# Editing a minibinder against a sensor of ECF-type sigma factor

The surface this binder covers is largely helical, with leucine and phenylalanine side chains lying among lysines and arginines. It belongs to a Flavobacteriaceae sensor of ECF-type sigma factor, possibly a single domain of that protein. The binder has 70 residues in three helices.

Target sequence: MKKIITILVLLISFSAFAQRGGKMNERIKAQKTAFITDKLSLTADEAAKFWPIYNAFEVKQDKIKSKDLKAVKKKIRSNPDMSDAEADELLSKILKAETELHEARTQLVKDLKKVISSKKIIRLKAAEDEFNRKLLQRLREFREKRKNKN

Starting binder: DEDEEEELEELFEIVEYLLGDDPEAVKIAEALEAIVQAMEDGGDDEEAEEALEELFDALEQFMEDYIDDN

The two are predicted to dock like this:
């Protein structure tokens, strides 16, 4: 009985998540902000300038990944028998999107060099990766706790 | 359980953060729909548990792929 109710709550919440996207993840974004600020040892002044730049980069990165690359990956998955002409079109779109992602990251580094030291910038990639691995660990811990309650 | 409800809310927040508009969101939505269908058909808890395990497998795989792509 409790398991059925729990599953229904999860499904109802997931439907609202799909409708309202982004708003429900503000707590995780705040955790990322605190984590990266700490890992890069940003002062208050540095953080105030860093985060608008980094957030603008994330919006641009997400737009390229979610609009350009996602559509291409969906077409590849749904059309395994595509013609060479269709494949060439998709390859061109992939290469263009990858170029745009590289340029966005290059501009991010250029903008950040005006605000923080290169020592702190070089640590950004590792800090991002560490945060994402901590989220994965929390997912695994939740999964294991549920198994142990059974 | 209040603790289980709070943990589920955190799970949903992590899922929302990860999924966005990603193609893997479709797999997760389909797994959740399968759980609902099994429960509506009078299915047992075993089918619901297997569907939840598939959800966790998909989320963990998606997260590992995301980390590797960066």
């Amino acid at each position: 009985m409790k398991k059925i109710i729990t599953i229904l709550v999860l499904l109802i919440s997931f439907s609202a998540f799909a409708q309202r996207g982004g708003k429900m993840n503000e707590r995780i974004k705040a955790q990322k902000t605190a984590f990266i600020t700490d890992k890069l040892s940003l002062t208050a002044d540095e953080a105030a300038k860093f985060w608008p730049i980094y957030n603008a980069f994330e919006v641009k990165q997400d737009k390229i990944k979610s609009k350009d690359l996602k559509a291409v990956k969906k077409k590849i998955r749904s059309n395994p028998d595509m013609s060479d002409a269709e494949a060439d079109e998709l390859l061109s779109k992939i290469l263009k999107a990858e170029t745009e992602l590289h340029e966005a990251r290059t501009q991010l580094v250029k903008d950040l060099k005006k605000v923080i030291s290169s020592k702190k910038i070089i640590r950004l990639k590792a800090a991002e990766d560490e945060f994402n691995r901590k989220l994965l660990q929390r997912l695994r811990e939740f999964r294991e706790k549920r198994k142990n309650k059974n | 359980d209040e603790d289980e409800e709070e943990e589920l809310e955190e799970l949903f927040e992590i899922v929302e953060y990860l999924l966005g508009d990603d193609p893997e969101a479709v797999k997760i939505a389909e797994a959740l729909e399968a759980i609902v269908q099994a429960m509506e058909d009078g299915g047992d808890d075993e089918e619901a548990e297997e569907a939840l395990e598939e959800l966790f497998d998909a989320l963990e795989q998606f997260m590992e792929d995301y980390i590797d792509d960066n």

All structures and outcomes here are computed predictions, and none has been measured. Each candidate is made from, and compared with, the incumbent, the best design so far.

## E7V/E60S

E7V/E60S scores below the starting design. In that design, binder E7 forms a salt bridge with target K145, and binder E60 pairs with target R140 and R143. The candidate has no reliable placement on the target. Lost charge pairing is a plausible cause, though neither edit is tested alone.

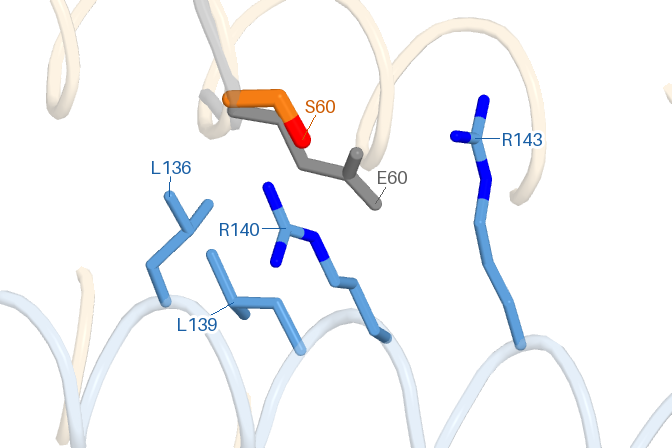
E60S near target L136, L139, R140 and R143, with the old side chain gray, the new one orange and target residues blue. Only one of the repeated predictions is pictured each time, with dashes for its possible hydrogen bonds; the discussion ignores those that don't recur across predictions.

## E4L/Y17S/E49D

The calculation disfavors E4L/Y17S/E49D. Binder Y17 lies against target I28, K29, F131 and L135 and hydrogen-bonds to K32, a spread that serine is probably too small to cover. Binder E4 and E49 pair with target K149 and R146, respectively. The new contacts are uncertain.

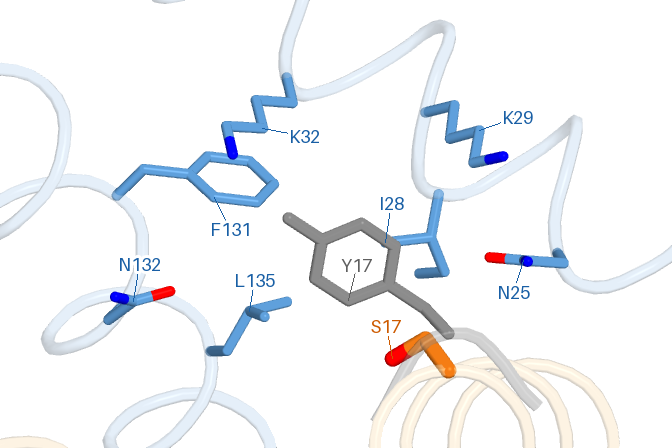
Y17S near target I28, K32, F131 and L135.

## L11R/E16R/D21E

L11R/E16R/D21E comes out far behind in the prediction. Binder L11 originally rests against target L139 and F142. Arginine may suit that nonpolar patch poorly, and the added positive charge may repel a basic target, but no dependable pose confirms this.

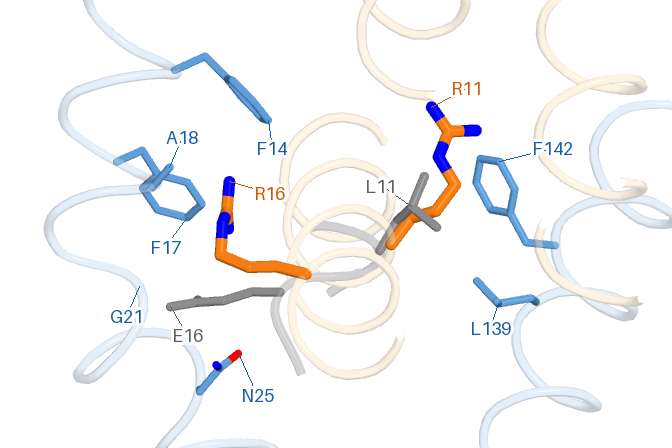
E16R and L11R with target F17, L139 and F142.

## E13Q/L32F/E60P

E13Q/L32F/E60P is inferior by the score. The edits remove charges that pair with target R27, R140 and R143, and enlarge a side chain facing target L11 and F14. Proline may also distort binder helix 3, although the resulting complex is uncertain.

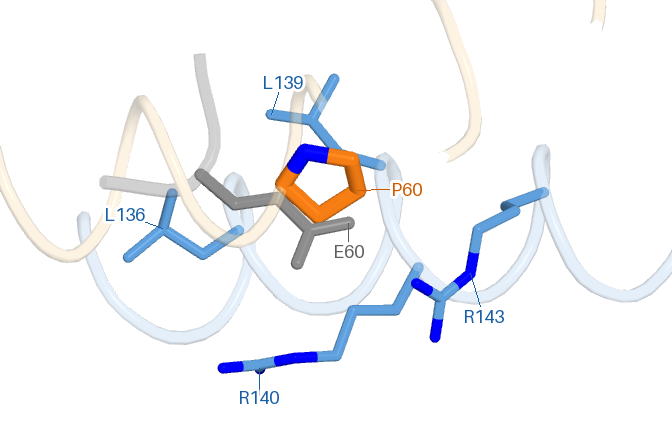
E60P beside target L136, L139, R140 and R143.

## L11K/F56V/M63F

With L11K/F56V/M63F, the design scores below the incumbent. Binder L11 and F56 share target L139 and F142, while binder M63 meets target N132 and L136. Adding a charge and removing a ring could disrupt the shared hydrophobic cluster, but the candidate cannot be placed with confidence.

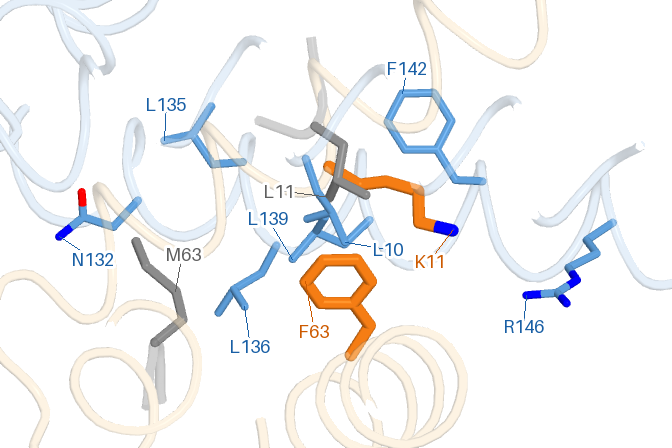
L11K and M63F among target N132, L136, L139 and F142.

## A29V/F56Q

A29V/F56Q comes out behind in the prediction. Binder A29 only grazes target F14, whereas binder F56 covers target L139, F142 and R143. Replacing that ring with a polar amide is the likelier cost, though no trustworthy pose emerges.

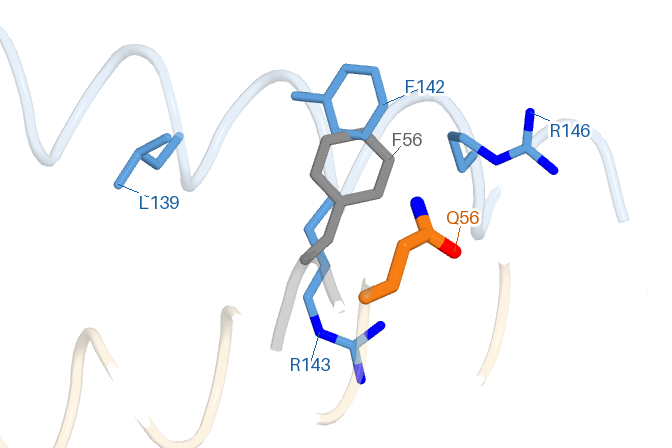
F56Q facing target L139, F142 and R143.

## F12Q/E16P/L59I

F12Q/E16P/L59I is disfavored by the calculation. Binder F12 contacts target L10, S13 and F14, and binder L59 meets target L139. The new arrangement is unresolved, but proline lacks a backbone amide hydrogen and may destabilize binder helix 1.

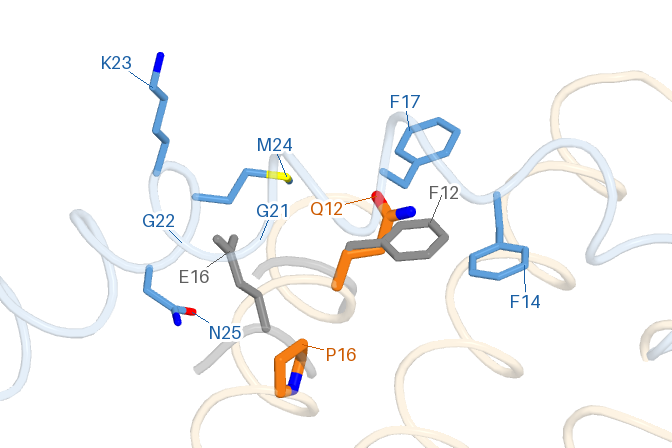
F12Q and E16P near target F14, F17 and M24.

## E16M/E60G

E16M/E60G scores below the incumbent. Methionine could suit target F17 and M24, which binder E16 touches. Glycine, however, cannot pair with target R140 and R143 and tends to loosen helices. Without a reliable pose, these effects remain conjecture.

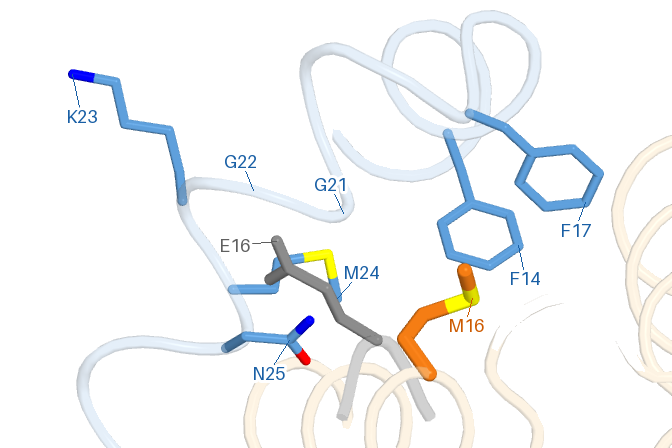
E16M beside target F17 and M24.

## V15I/E16R

V15I/E16R scores about level with the incumbent and is not kept. Binder I15 loses the valine's contact with target F14, while binder R16 still meets target F17 but no longer M24. Elsewhere, binder E4 gains a salt bridge to target R146, which may offset the losses.

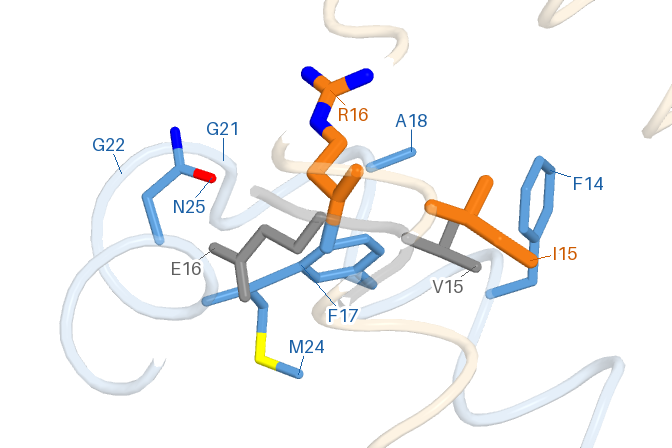
E16R and V15I with target F14, F17 and M24.

## F12L/E16R/F56L

The prediction is essentially unchanged by F12L/E16R/F56L, so the incumbent stays. In a shifted pose, binder L12 has no lasting target contact, R16 merely brushes target N25, and binder L56 retains target F142 and R143 but loses L139. New contacts, from binder E4 to target R146 and binder M63 to target L135, may compensate.

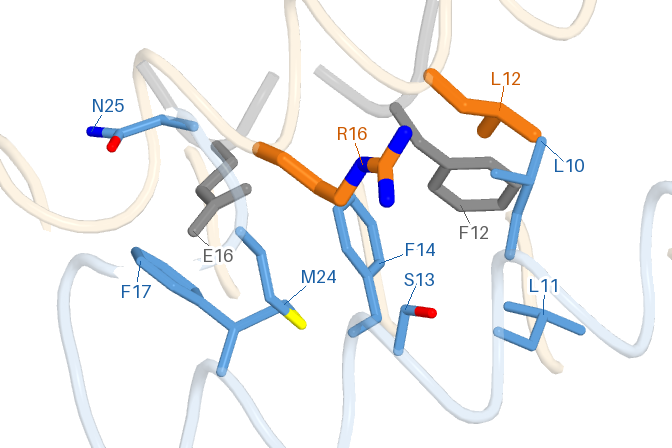
E16R and F12L near target F14, F17 and N25.

## E4S/D22S

E4S/D22S roughly ties with the incumbent, which remains in place. Binder S4 gives up the salt bridge to target K149, and binder S22, like the aspartate, only skims target K70. That bridge appears dispensable here.

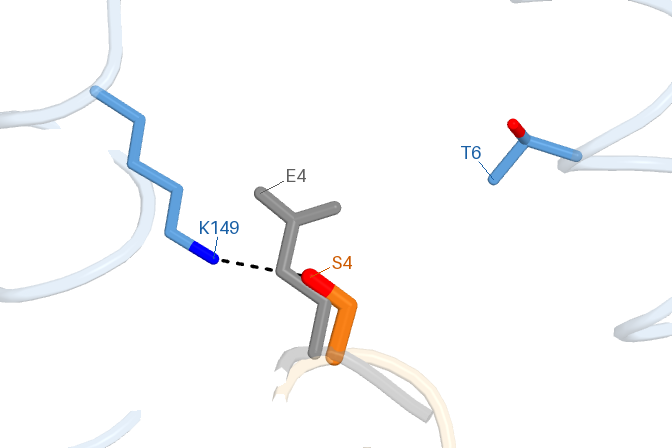
E4S with target T6 and K149.

## L11I/E13A/E24V

L11I/E13A/E24V comes out far ahead in the prediction, and all three edits carry forward. Binder I11 keeps the leucine's partners, target L139 and F142. Binder A13 gives up the salt bridge to target R27, keeps I28 and gains M24. Binder V24 lightly touches target R77, where the glutamate had no steady partner.

The pose shifts, bringing binder E4 against target F142 and R146. A small, helix-favoring alanine may let the helices settle together differently, but no edit can be credited alone.

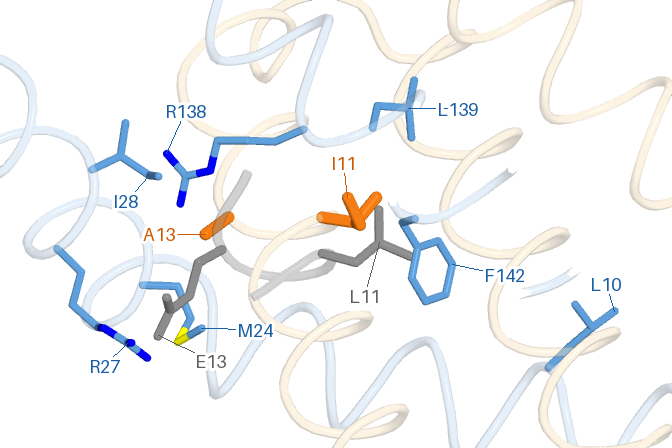
E13A and L11I among target M24, R27, I28, L139 and F142.

## E16R/E30D/F56L

E16R/E30D/F56L scores far below the new incumbent. Binder positions 16 and 56 keep their partners, and D30 loses only glancing contacts. The pose moves, however, separating binder E4, V36 and E53 from target F142, R146 and K147, respectively. These indirect losses may explain what the local contacts do not.

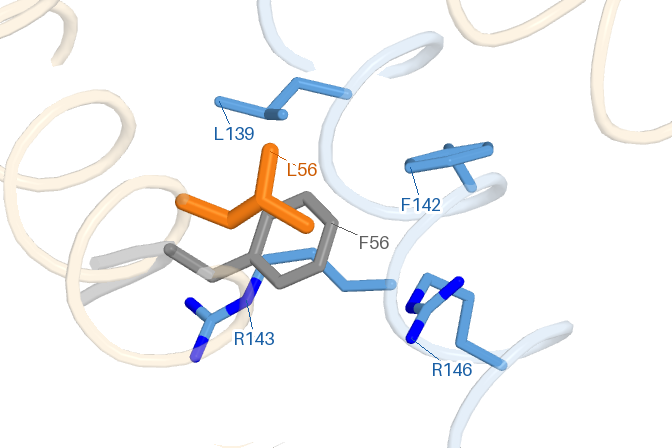
F56L against target L139, F142, R143 and R146.

## P23D/V36F

P23D/V36F is superior by the score and becomes the incumbent. Where binder P23 simply touched target K70, aspartate forms a salt bridge. Binder F36 keeps the valine's contact with target R146 and also reaches F142. Both charge pairing and added aromatic packing plausibly help, in unknown proportions.

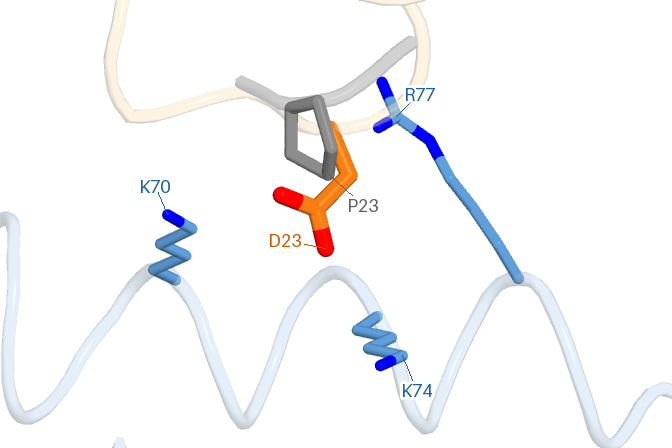
P23D near target K70, K74 and R77.

## D21Y/F56L

The calculation strongly disfavors D21Y/F56L. Binder D21 sits against target S66, whereas tyrosine finds no stable partner. Binder L56 loses target L139 as the pose shifts, suggesting that leucine fills this site less well in the current incumbent.

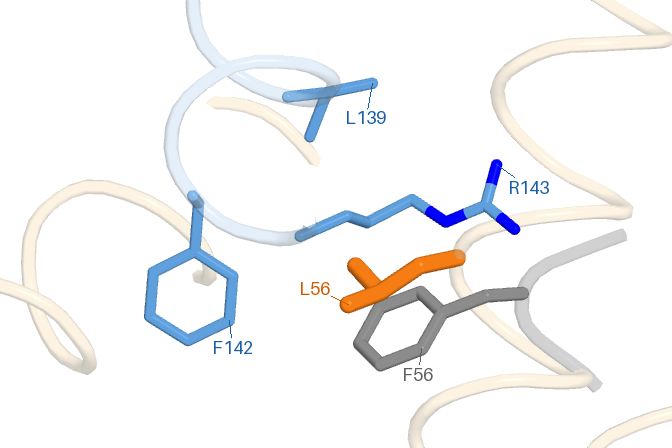
F56L beside target L139, F142 and R143.

## D21Y/L52A

D21Y/L52A is far inferior by the score. Binder Y21 again loses target S66, and neighboring binder D22 loses its salt bridge to target R77. Binder position 52 makes only marginal target contact before and after. Tyrosine may disturb the acidic loop, although alanine could also weaken the binder's own core.

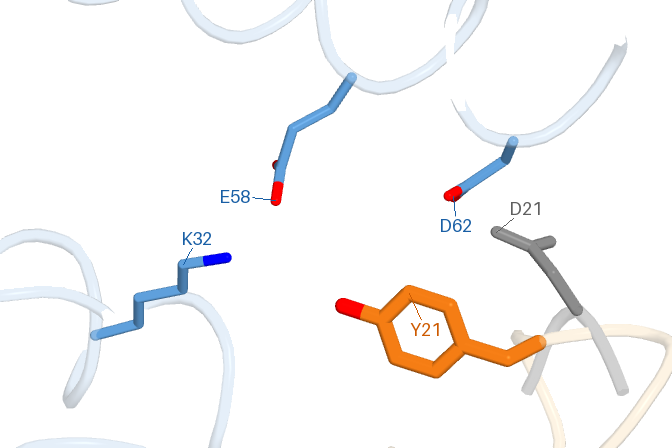
D21Y near target K32, E58 and D62, with the old binder laid onto the new pose.

## G20K/F56L

G20K/F56L comes out far behind in the prediction. Binder K20 gains a salt bridge to target D62, where glycine only grazed target K70. Yet the pose shifts, binder L56 loses target L139, and binder L18 leaves target N132 and L135. The new bridge apparently cannot repay the lost packing.

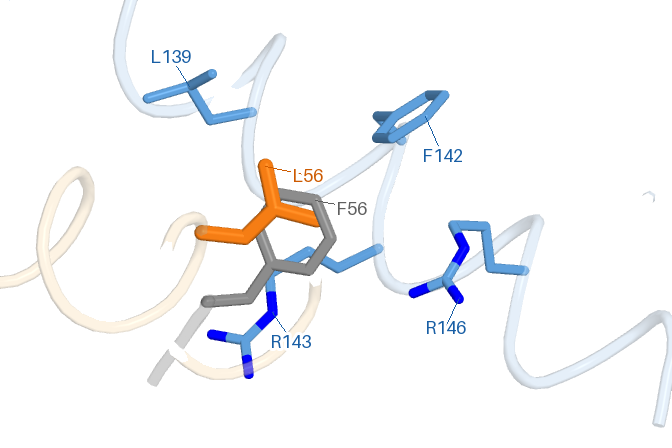
F56L with target L139, F142, R143 and R146.

## I14L/Y17H/F56L

I14L/Y17H/F56L scores below the incumbent. Binder L14 preserves the isoleucine's contacts. Binder H17 keeps target I28 but loses N25, L135 and the hydrogen bond to K32, while binder L56 loses target L139 in a shifted pose. The shorter reach of histidine and leucine may be responsible.

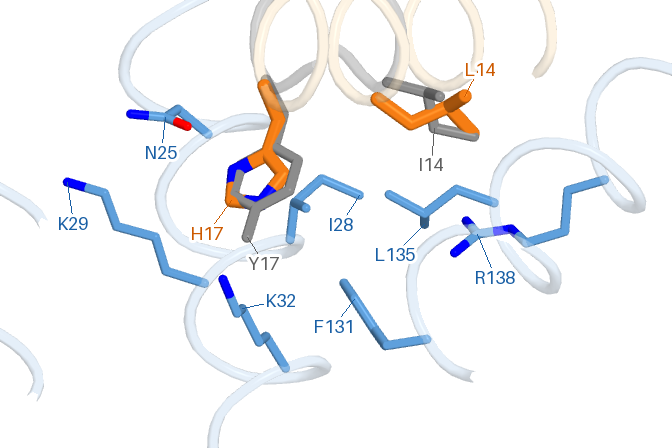
Y17H and I14L among target N25, I28, K32, L135 and R138.

## The final design: L11I/E13A/P23D/E24V/V36F

The best design combines L11I/E13A/E24V with P23D/V36F. It scores far above the start, and its interface is predicted with confidence.

Final binder: DEDEEEELEEIFAIVEYLLGDDDVAVKIAEALEAIFQAMEDGGDDEEAEEALEELFDALEQFMEDYIDDN

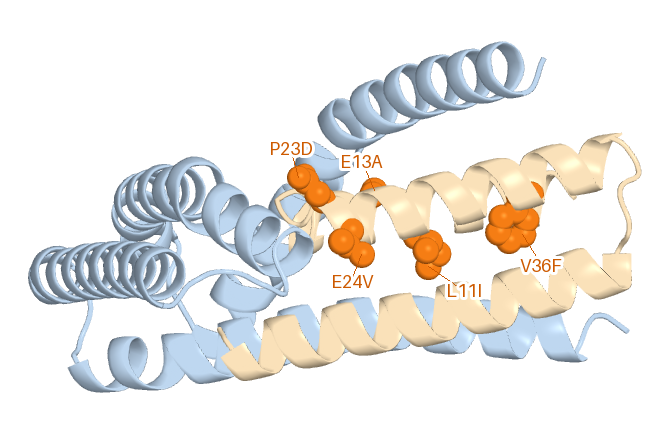
The final complex, with the target pale blue, the binder pale orange and side chains that differ from the start as orange spheres.

## What this target wants from a binder

The predictions favor a hydrophobic center over target L139 and F142, supplied by binder I11 and F56 and extended by F36, L59 and M63. Alongside it, binder I14, Y17 and L18 cover target L135, with the tyrosine also hydrogen-bonding to target K32. The favored design has a small binder A13 against target M24 and a nonpolar V24 against target R77, though each retained edit is supported only as part of its group.

Around this center, the predictions favor acidic side chains facing the target's basic ones. Binder E53, D57, E60 and E64 engage the target stretch containing R140, R143 and K147, while binder D22 and D23 engage target K70, K73 and R77. Not every salt bridge is needed, since those to target K149 and R27 disappear in candidates that tie or come out ahead.

The calculation disfavors candidates that put a positive charge at binder position 11, proline at 16 or 60, or tyrosine at 21, as well as those that shrink Y17 or remove the E60 carboxylate. Phenylalanine is the safer choice at binder position 56: leucine is tolerated once in the starting design, but every later candidate carrying it falls behind. These cautions, too, rest on combined edits.